Interviewer: The target is the ribonuclease P protein component from Candidatus Shapirobacteria.

Target sequence: MVLKKINRICKKNEFEEVKSKGEMKATELFSIVWLKKSGEKAFGAIISKKISKKAVDRNQIRRRLMEAVRLNMDIFPQGFRGIFLVKKNILKKSETEVEECLKKLF

Starting minibinder: DEELDENAQFVLEIIVEFLKEHGISREEVRKYFSARREPNGTYVYFYMPKVGITLEMYVPDEQ

In silico complex, binder last:
């Protein structure tokens, strides 16, 4: 346990670099935190119980969002890797409305 | 006590920042955070039952 304190100090320095290099964009339905690197694109989503206490709802939101991303991969910059921070308003939106919101990011 | 590569560190920092307002420490987040090195990238899994947050993400290496 104590052996890893030095690694945690190094990880703190990496944290400051991510914050200084990362970009954030916000919409009504989600925010996205992202970096541009070389290579393939990568996407993740954070969906909390504050949006819905039902796991089935949260999983459906994740699937809808990721399908919208998959269908609109070309709008994202080359080397994009980002994480969606989903907002409660997404519960009231159709698949089409989610796609329209996504298309406004860039 | 695992060393995280740059790919996994990127994801961890975002989760830590997101959960900061929930009063959850970096140390607690790290307990639920897993990363597996793959030939061309890093697979990340995070599930914290008490806040009901799951993230599953494959992060490709830089080219």
């Amino acid at each position: 346990m104590v052996l890893k304190k030095i690694n945690r100090i190094c990880k703190k320095n990496e944290f400051e670099e991510v914050k200084s290099k990362g970009e954030m964009k916000a919409t009504e339905l989600f925010s996205i935190v992202w970096l541009k690197k070389s290579g393939e694109k990568a996407f993740g989503a954070i969906i909390s119980k504050k949006i819905s206490k039902k796991a089935v709802d949260r999983n459906q939101i994740r699937r809808r969002l990721m399908e919208a991303v998959r269908l609109n991969m070309d709008i994202f910059p080359q080397g994009f890797r980002g994480i969606f921070l989903v907002k409660k308003n997404i519960l009231k939106k159709s698949e089409t409305e989610v796609e329209e919101c996504l298309k406004k990011l860039f | 006590d695992e060393e995280l590569d740059e790919n996994a560190q990127f994801v961890l920092e975002i989760i830590v920042e997101f959960l900061k307002e929930h009063g959850i420490s970096r140390e607690e987040v790290r307990k639920y955070f897993s990363a597996r090195r793959e030939p061309n990238g890093t697979y990340v899994y995070f599930y914290m039952p008490k806040v009901g947050i799951t993230l599953e993400m494959y992060v490709p290496d830089e080219q």

Designer: Every structure and binding outcome here is computed, not measured.

Interviewer: The first round is Ile14Leu, in the binder's first helix, where isoleucine packs against target Val33 and Ile83. Is the binder predicted to attach better?

Designer: No, less well, and no reliable pose emerges. This greasy patch may need isoleucine's particular branching.

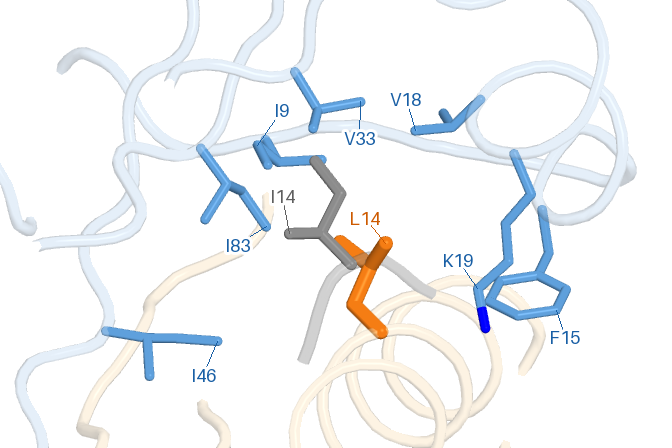
Ile14Leu near target Val33 and Ile83, with the old side chain gray, the new one orange and target residues blue. These views use one predicted model apiece and draw its polar contacts as dashes; the discussion ignores those that don't recur across predictions.

Interviewer: Binder Gly52, in the third strand, makes a backbone hydrogen bond to target Arg58. Does Gly52Ile make the modelled association less stable?

Designer: Yes, and the binder's placement becomes uncertain. A side chain probably crowds this close backbone approach.

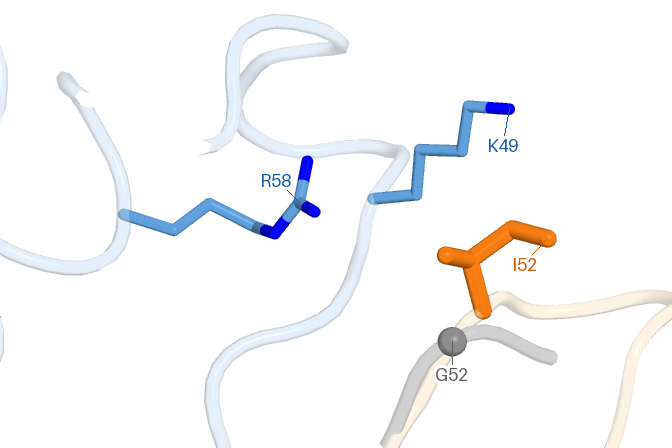
Gly52Ile near target Lys49 and Arg58.

Interviewer: Further along that strand, Pro60 rests on target Glu40 and Ala42, and its backbone hydrogen-bonds to Arg81. Is Pro60Asn a predicted gain in affinity?

Designer: No, a loss, with no dependable pose. Proline's rigid ring may hold the backbone ready for that bond.

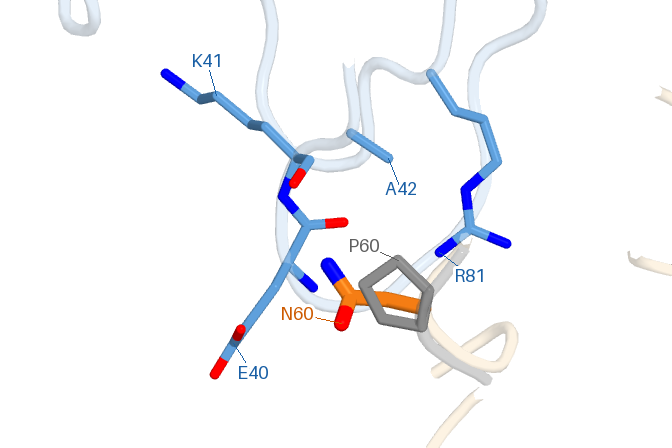
Pro60Asn, overlaid on the earlier pose, near target Glu40, Ala42 and Arg81.

Interviewer: Glu13, in the binder's first helix, lies against target Phe15. Should we expect better attachment with Glu13Ser?

Designer: Yes, better attachment is predicted, and this becomes the running best. The pose shifts, and serine makes no lasting target contact. Perhaps a charged group was a poor neighbour for the aromatic ring.

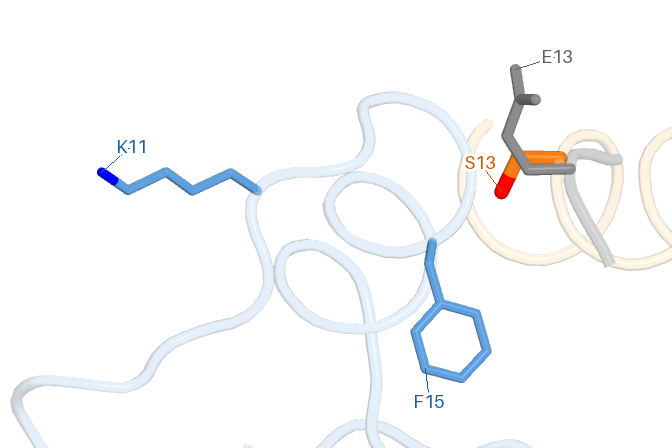
Glu13Ser near target Lys11 and Phe15.

Interviewer: With Ser13 kept, next is Ile15Phe in the same helix, where isoleucine only grazes target Ile46. Is the computed association less stable?

Designer: Yes, much less, and no pose is convincing. So faint a contact hardly explains that; isoleucine may instead support the binder's own packing.

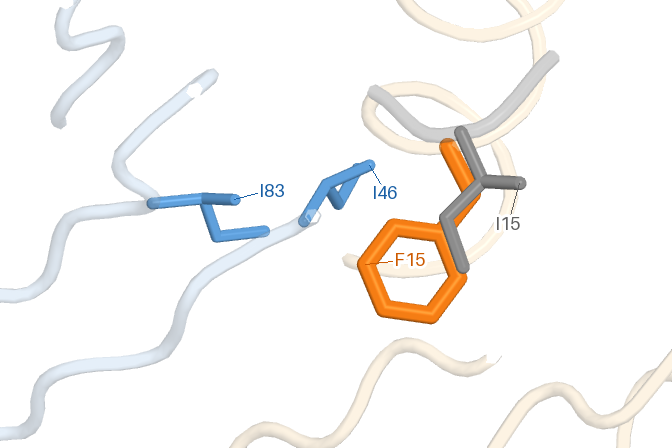
Ile15Phe, overlaid on the earlier pose, near target Ile46 and Ile83.

Interviewer: Phe10, also in that helix, sits against target Leu35 and Arg81. Does Phe10Leu raise predicted affinity?

Designer: No, it falls sharply, leaving no trustworthy pose. Leucine probably cannot cover both neighbours as a broad, flat ring does.

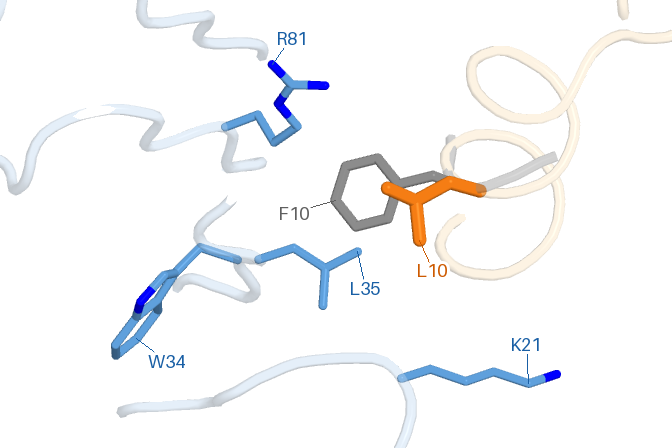
Phe10Leu, overlaid on the earlier pose, near target Trp34, Leu35 and Arg81.

Interviewer: In the running best, binder Gly52 just brushes target Ile47, Ser48, Lys49 and Arg58. Does Gly52Ser attach better in the prediction?

Designer: No, far less well, without a reliable pose. Since small serine and bulky isoleucine both lose, the site seems to need glycine's compactness or backbone freedom.

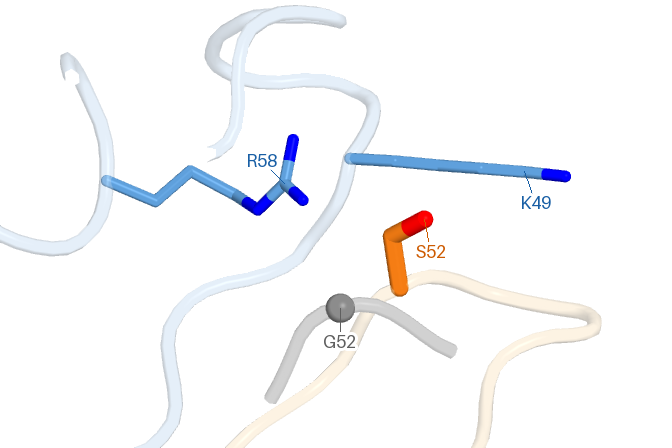
Gly52Ser near target Lys49 and Arg58.

Interviewer: Pro49, in a binder loop, now makes only glancing contact with target Lys49. Is Pro49Ser expected to destabilize the association?

Designer: Yes, predicted stability drops. Serine finds no regular partner on the target, and the loop may miss proline's stiffness.

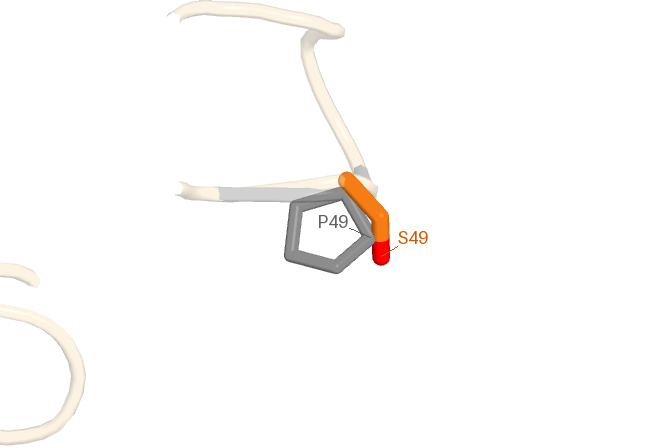
Pro49Ser, with the old binder overlaid on the new pose and no target residue close enough to draw.

Interviewer: Phe18, in the binder's first helix, packs against target Ile46 and Leu85. Is Phe18Leu a computed affinity gain?

Designer: No, a large loss, and the docking becomes uncertain. The shorter side chain likely leaves this hydrophobic patch underfilled.

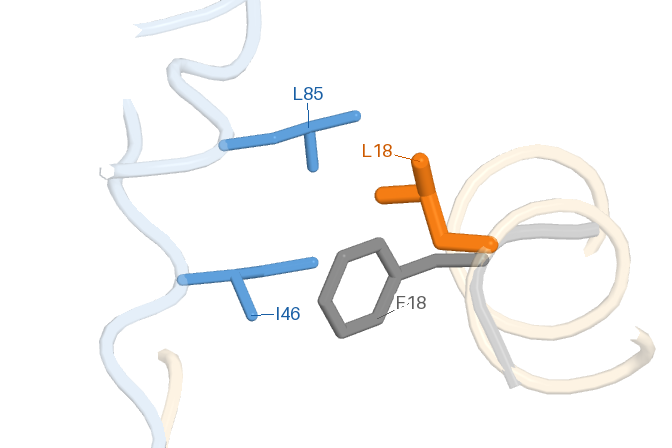
Phe18Leu, overlaid on the earlier pose, near target Ile46 and Leu85.

Interviewer: Binder Pro60 still meets target Glu40, Ala42 and Arg81. Does the modelled binder attach better after Pro60Arg?

Designer: No, much less well, with no credible pose. Like asparagine, arginine lacks the ring, which again suggests that backbone shape matters here.

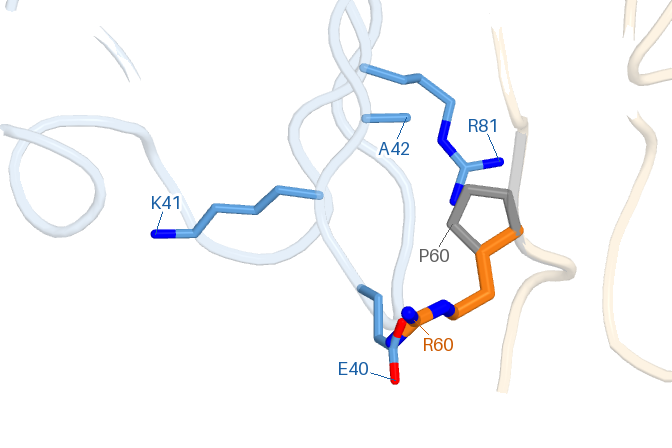
Pro60Arg, overlaid on the earlier pose, near target Glu40, Ala42 and Arg81.

Interviewer: Met57, in the binder's third strand, nestles among target Ala42, Phe43, Gly44 and Ile83. Does Met57Asn lower predicted stability?

Designer: Yes, greatly, and no pose holds up. A short polar amide seems ill suited to a nonpolar hollow.

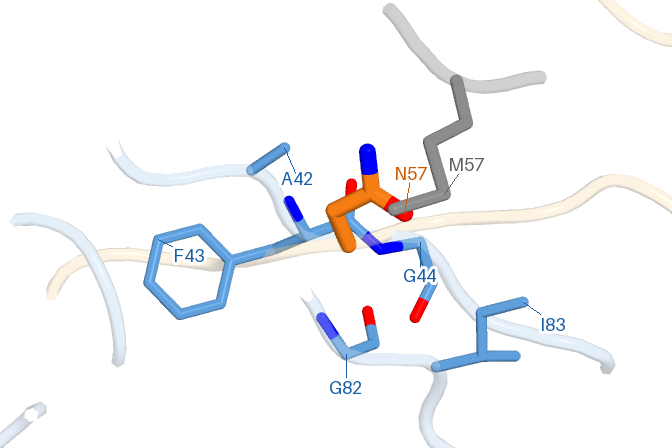
Met57Asn, overlaid on the earlier pose, near target Ala42, Phe43, Gly44 and Ile83.

Interviewer: What about Ile15Thr, at the helix position that skims target Ile46? Does predicted affinity improve?

Designer: No, it declines. Threonine has no persistent target contact; binder Ile53 loses its packing on target Ile46, while binder Leu55 picks up target Gly44. With larger and smaller replacements both losing, isoleucine may be what spaces the binder's helix and strand.

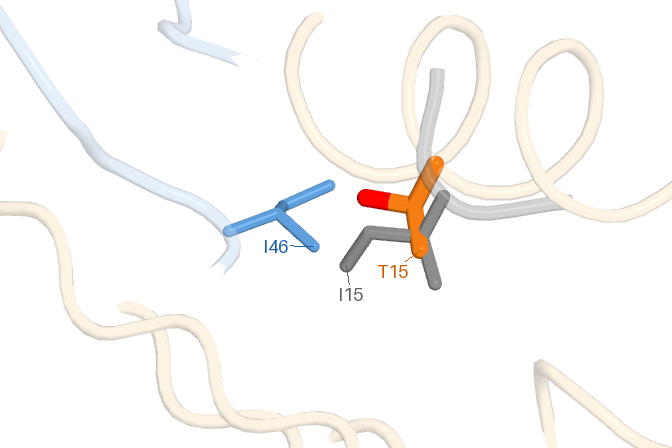
Ile15Thr near target Ile46.

Interviewer: Glu62, in the binder's tail, leans on target Lys37 and forms a salt bridge with it. Is attachment predicted to be better with Glu62Tyr?

Designer: No, far worse, and the pose is unresolved. Tyrosine cannot supply the negative charge, which is a likely cause.

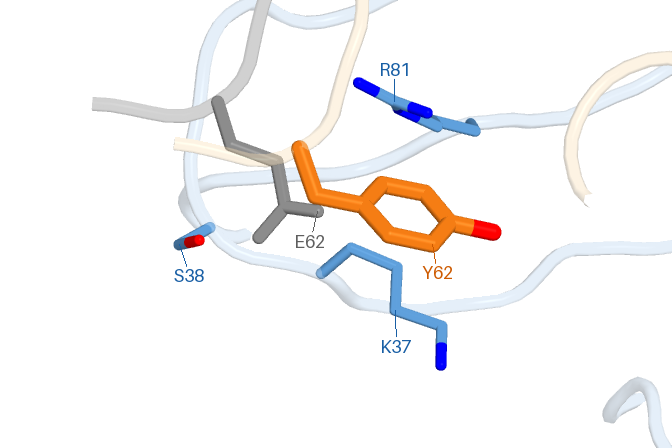
Glu62Tyr near target Lys37, Ser38 and Arg81.

Interviewer: Met57Gly removes the binder side chain lying on target Ala42, Phe43, Gly44 and Ile83. Is the modelled association less stable?

Designer: Yes, by a wide margin, with no dependable pose. Neither glycine nor asparagine offers methionine's long nonpolar reach, so the hollow probably needs filling.

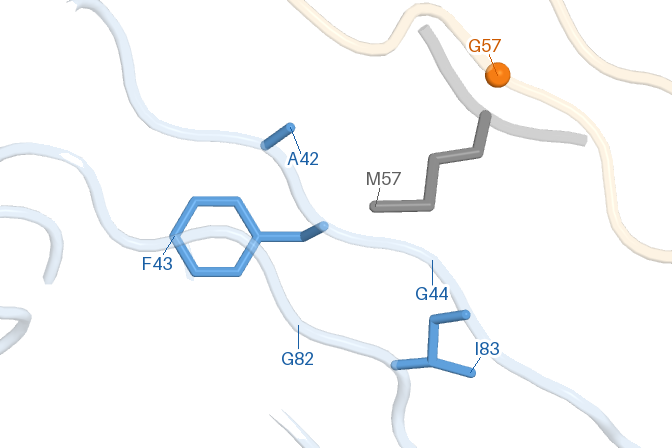
Met57Gly, overlaid on the earlier pose, near target Ala42, Phe43, Gly44 and Ile83.

Interviewer: Glu62Leu changes the binder's salt-bridge partner for target Lys37. Is it a gain in computed affinity?

Designer: No, a steep loss, and the binder has no clear placement. Both uncharged replacements suggest that hydrophobic bulk cannot stand in for the acid.

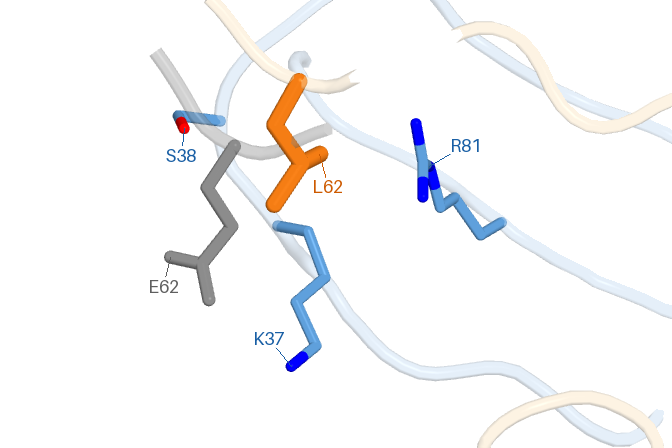
Glu62Leu near target Lys37, Ser38 and Arg81.

Interviewer: Phe18Tyr adds a hydroxyl to the binder ring resting on target Ile46 and Leu85. Does the prediction show better attachment?

Designer: Yes, and it becomes the running best. Tyrosine keeps both contacts, and binder Gly52 regains its backbone hydrogen bond to target Arg58. Unlike leucine, it preserves the ring, and its hydroxyl may help settle the pose.

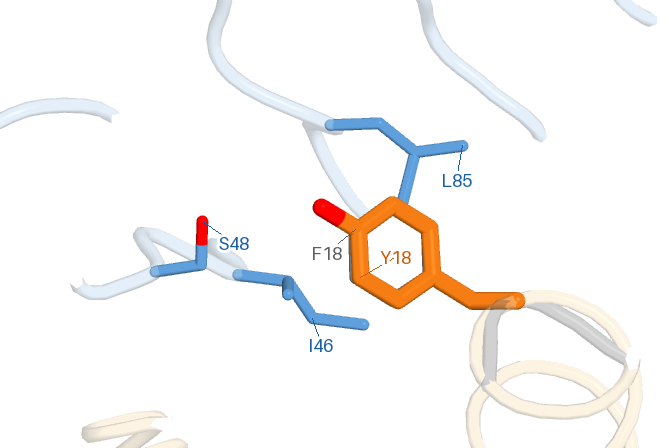
Phe18Tyr, with the old binder overlaid on the new pose, near target Ile46, Ser48 and Leu85.

Interviewer: With Ser13 and Tyr18 in place, third-strand Val59 lightly touches target Ala42 and Arg81. Does Val59Ile make the predicted association less stable?

Designer: No, much more stable, giving a new running best. Isoleucine packs against target Arg81, and the pose shifts. Binder Tyr18 gains a hydrogen bond to target Ser48, binder Phe10 trades target Arg81 for Val33, and binder Glu62 loses its salt bridge. The extra carbon plausibly fills a gap while keeping the branching that suits a strand.

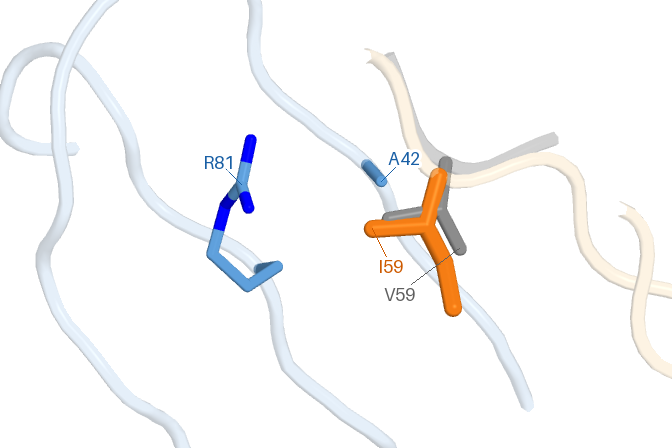
Val59Ile near target Ala42 and Arg81.

Interviewer: On that design, Asp5Ala changes a first-helix residue with no consistent target contact. Does predicted affinity rise?

Designer: Yes, it improves, and the replacement stays. Alanine has no consistent contact either, but the pose shifts: binder Phe10 recovers target Arg81, and binder Ile59 packs on target Ala42. The effect looks indirect, perhaps because alanine favors a helix more than aspartate does.

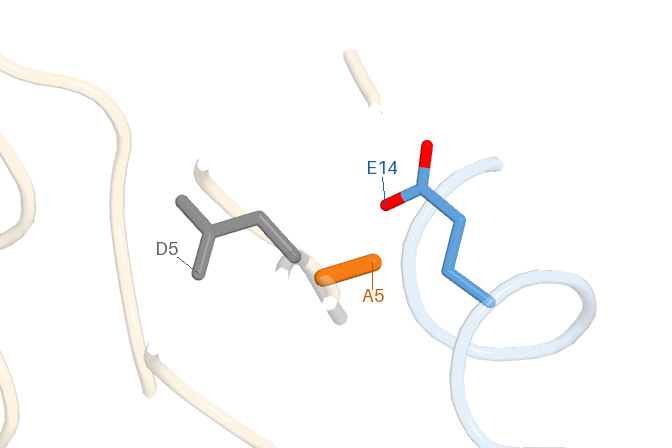
Asp5Ala, with the old binder overlaid on the new pose, near target Glu14.

Interviewer: Which design comes out best overall?

Designer: The one combining Glu13Ser, Phe18Tyr, Val59Ile and Asp5Ala. It is predicted to bind far better than the starting design, with a confidently modelled interface.

Final sequence: DEELAENAQFVLSIIVEYLKEHGISREEVRKYFSARREPNGTYVYFYMPKVGITLEMYIPDEQ

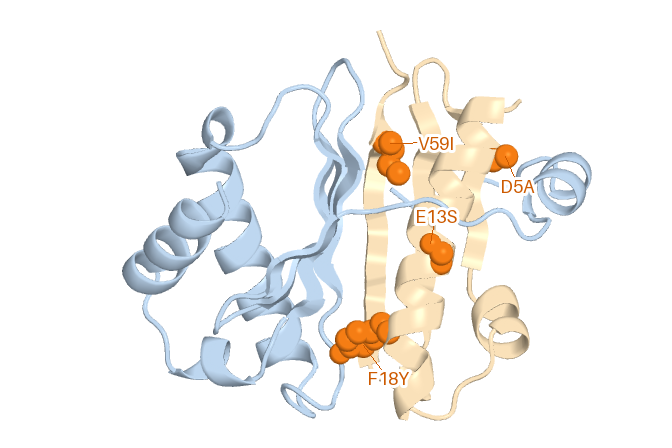
The final complex, with the target pale blue, the binder pale orange and side chains that differ from the start as orange spheres.

Interviewer: What does this target want from a binder?

Designer: The predictions favor a helix and a strand that together cover its hydrophobic sheet. On the binder's helix, that means an aromatic Phe10 against target Trp34, Leu35 and Arg81, a branched Ile14 against Val33 and Ile83, and Tyr18 against Ile46 and Leu85, with its hydroxyl reaching Ser48. On the binder's strand, Ile53 and Leu55 cover target Ile46, the long Met57 fills the hollow around Gly44, and Ile59 meets Ala42.

Backbone hydrogen bonds secure the edges, from binder Pro49 and Val51 to target Lys49, Gly52 to Arg58, Thr54 to Arg62, and Pro60 to Arg81. Acids are favored near target Lys37, where binder Glu6 finally makes the salt bridge and Glu62 packs alongside. Small residues suit binder positions 5 and 13.

The predictions argue against shrinking the aromatic rings or Met57, giving position 52 a side chain, replacing either of those prolines, or making Glu62 hydrophobic. They also favor leaving Ile14 and Ile15 alone, even though Ile15 scarcely meets the target.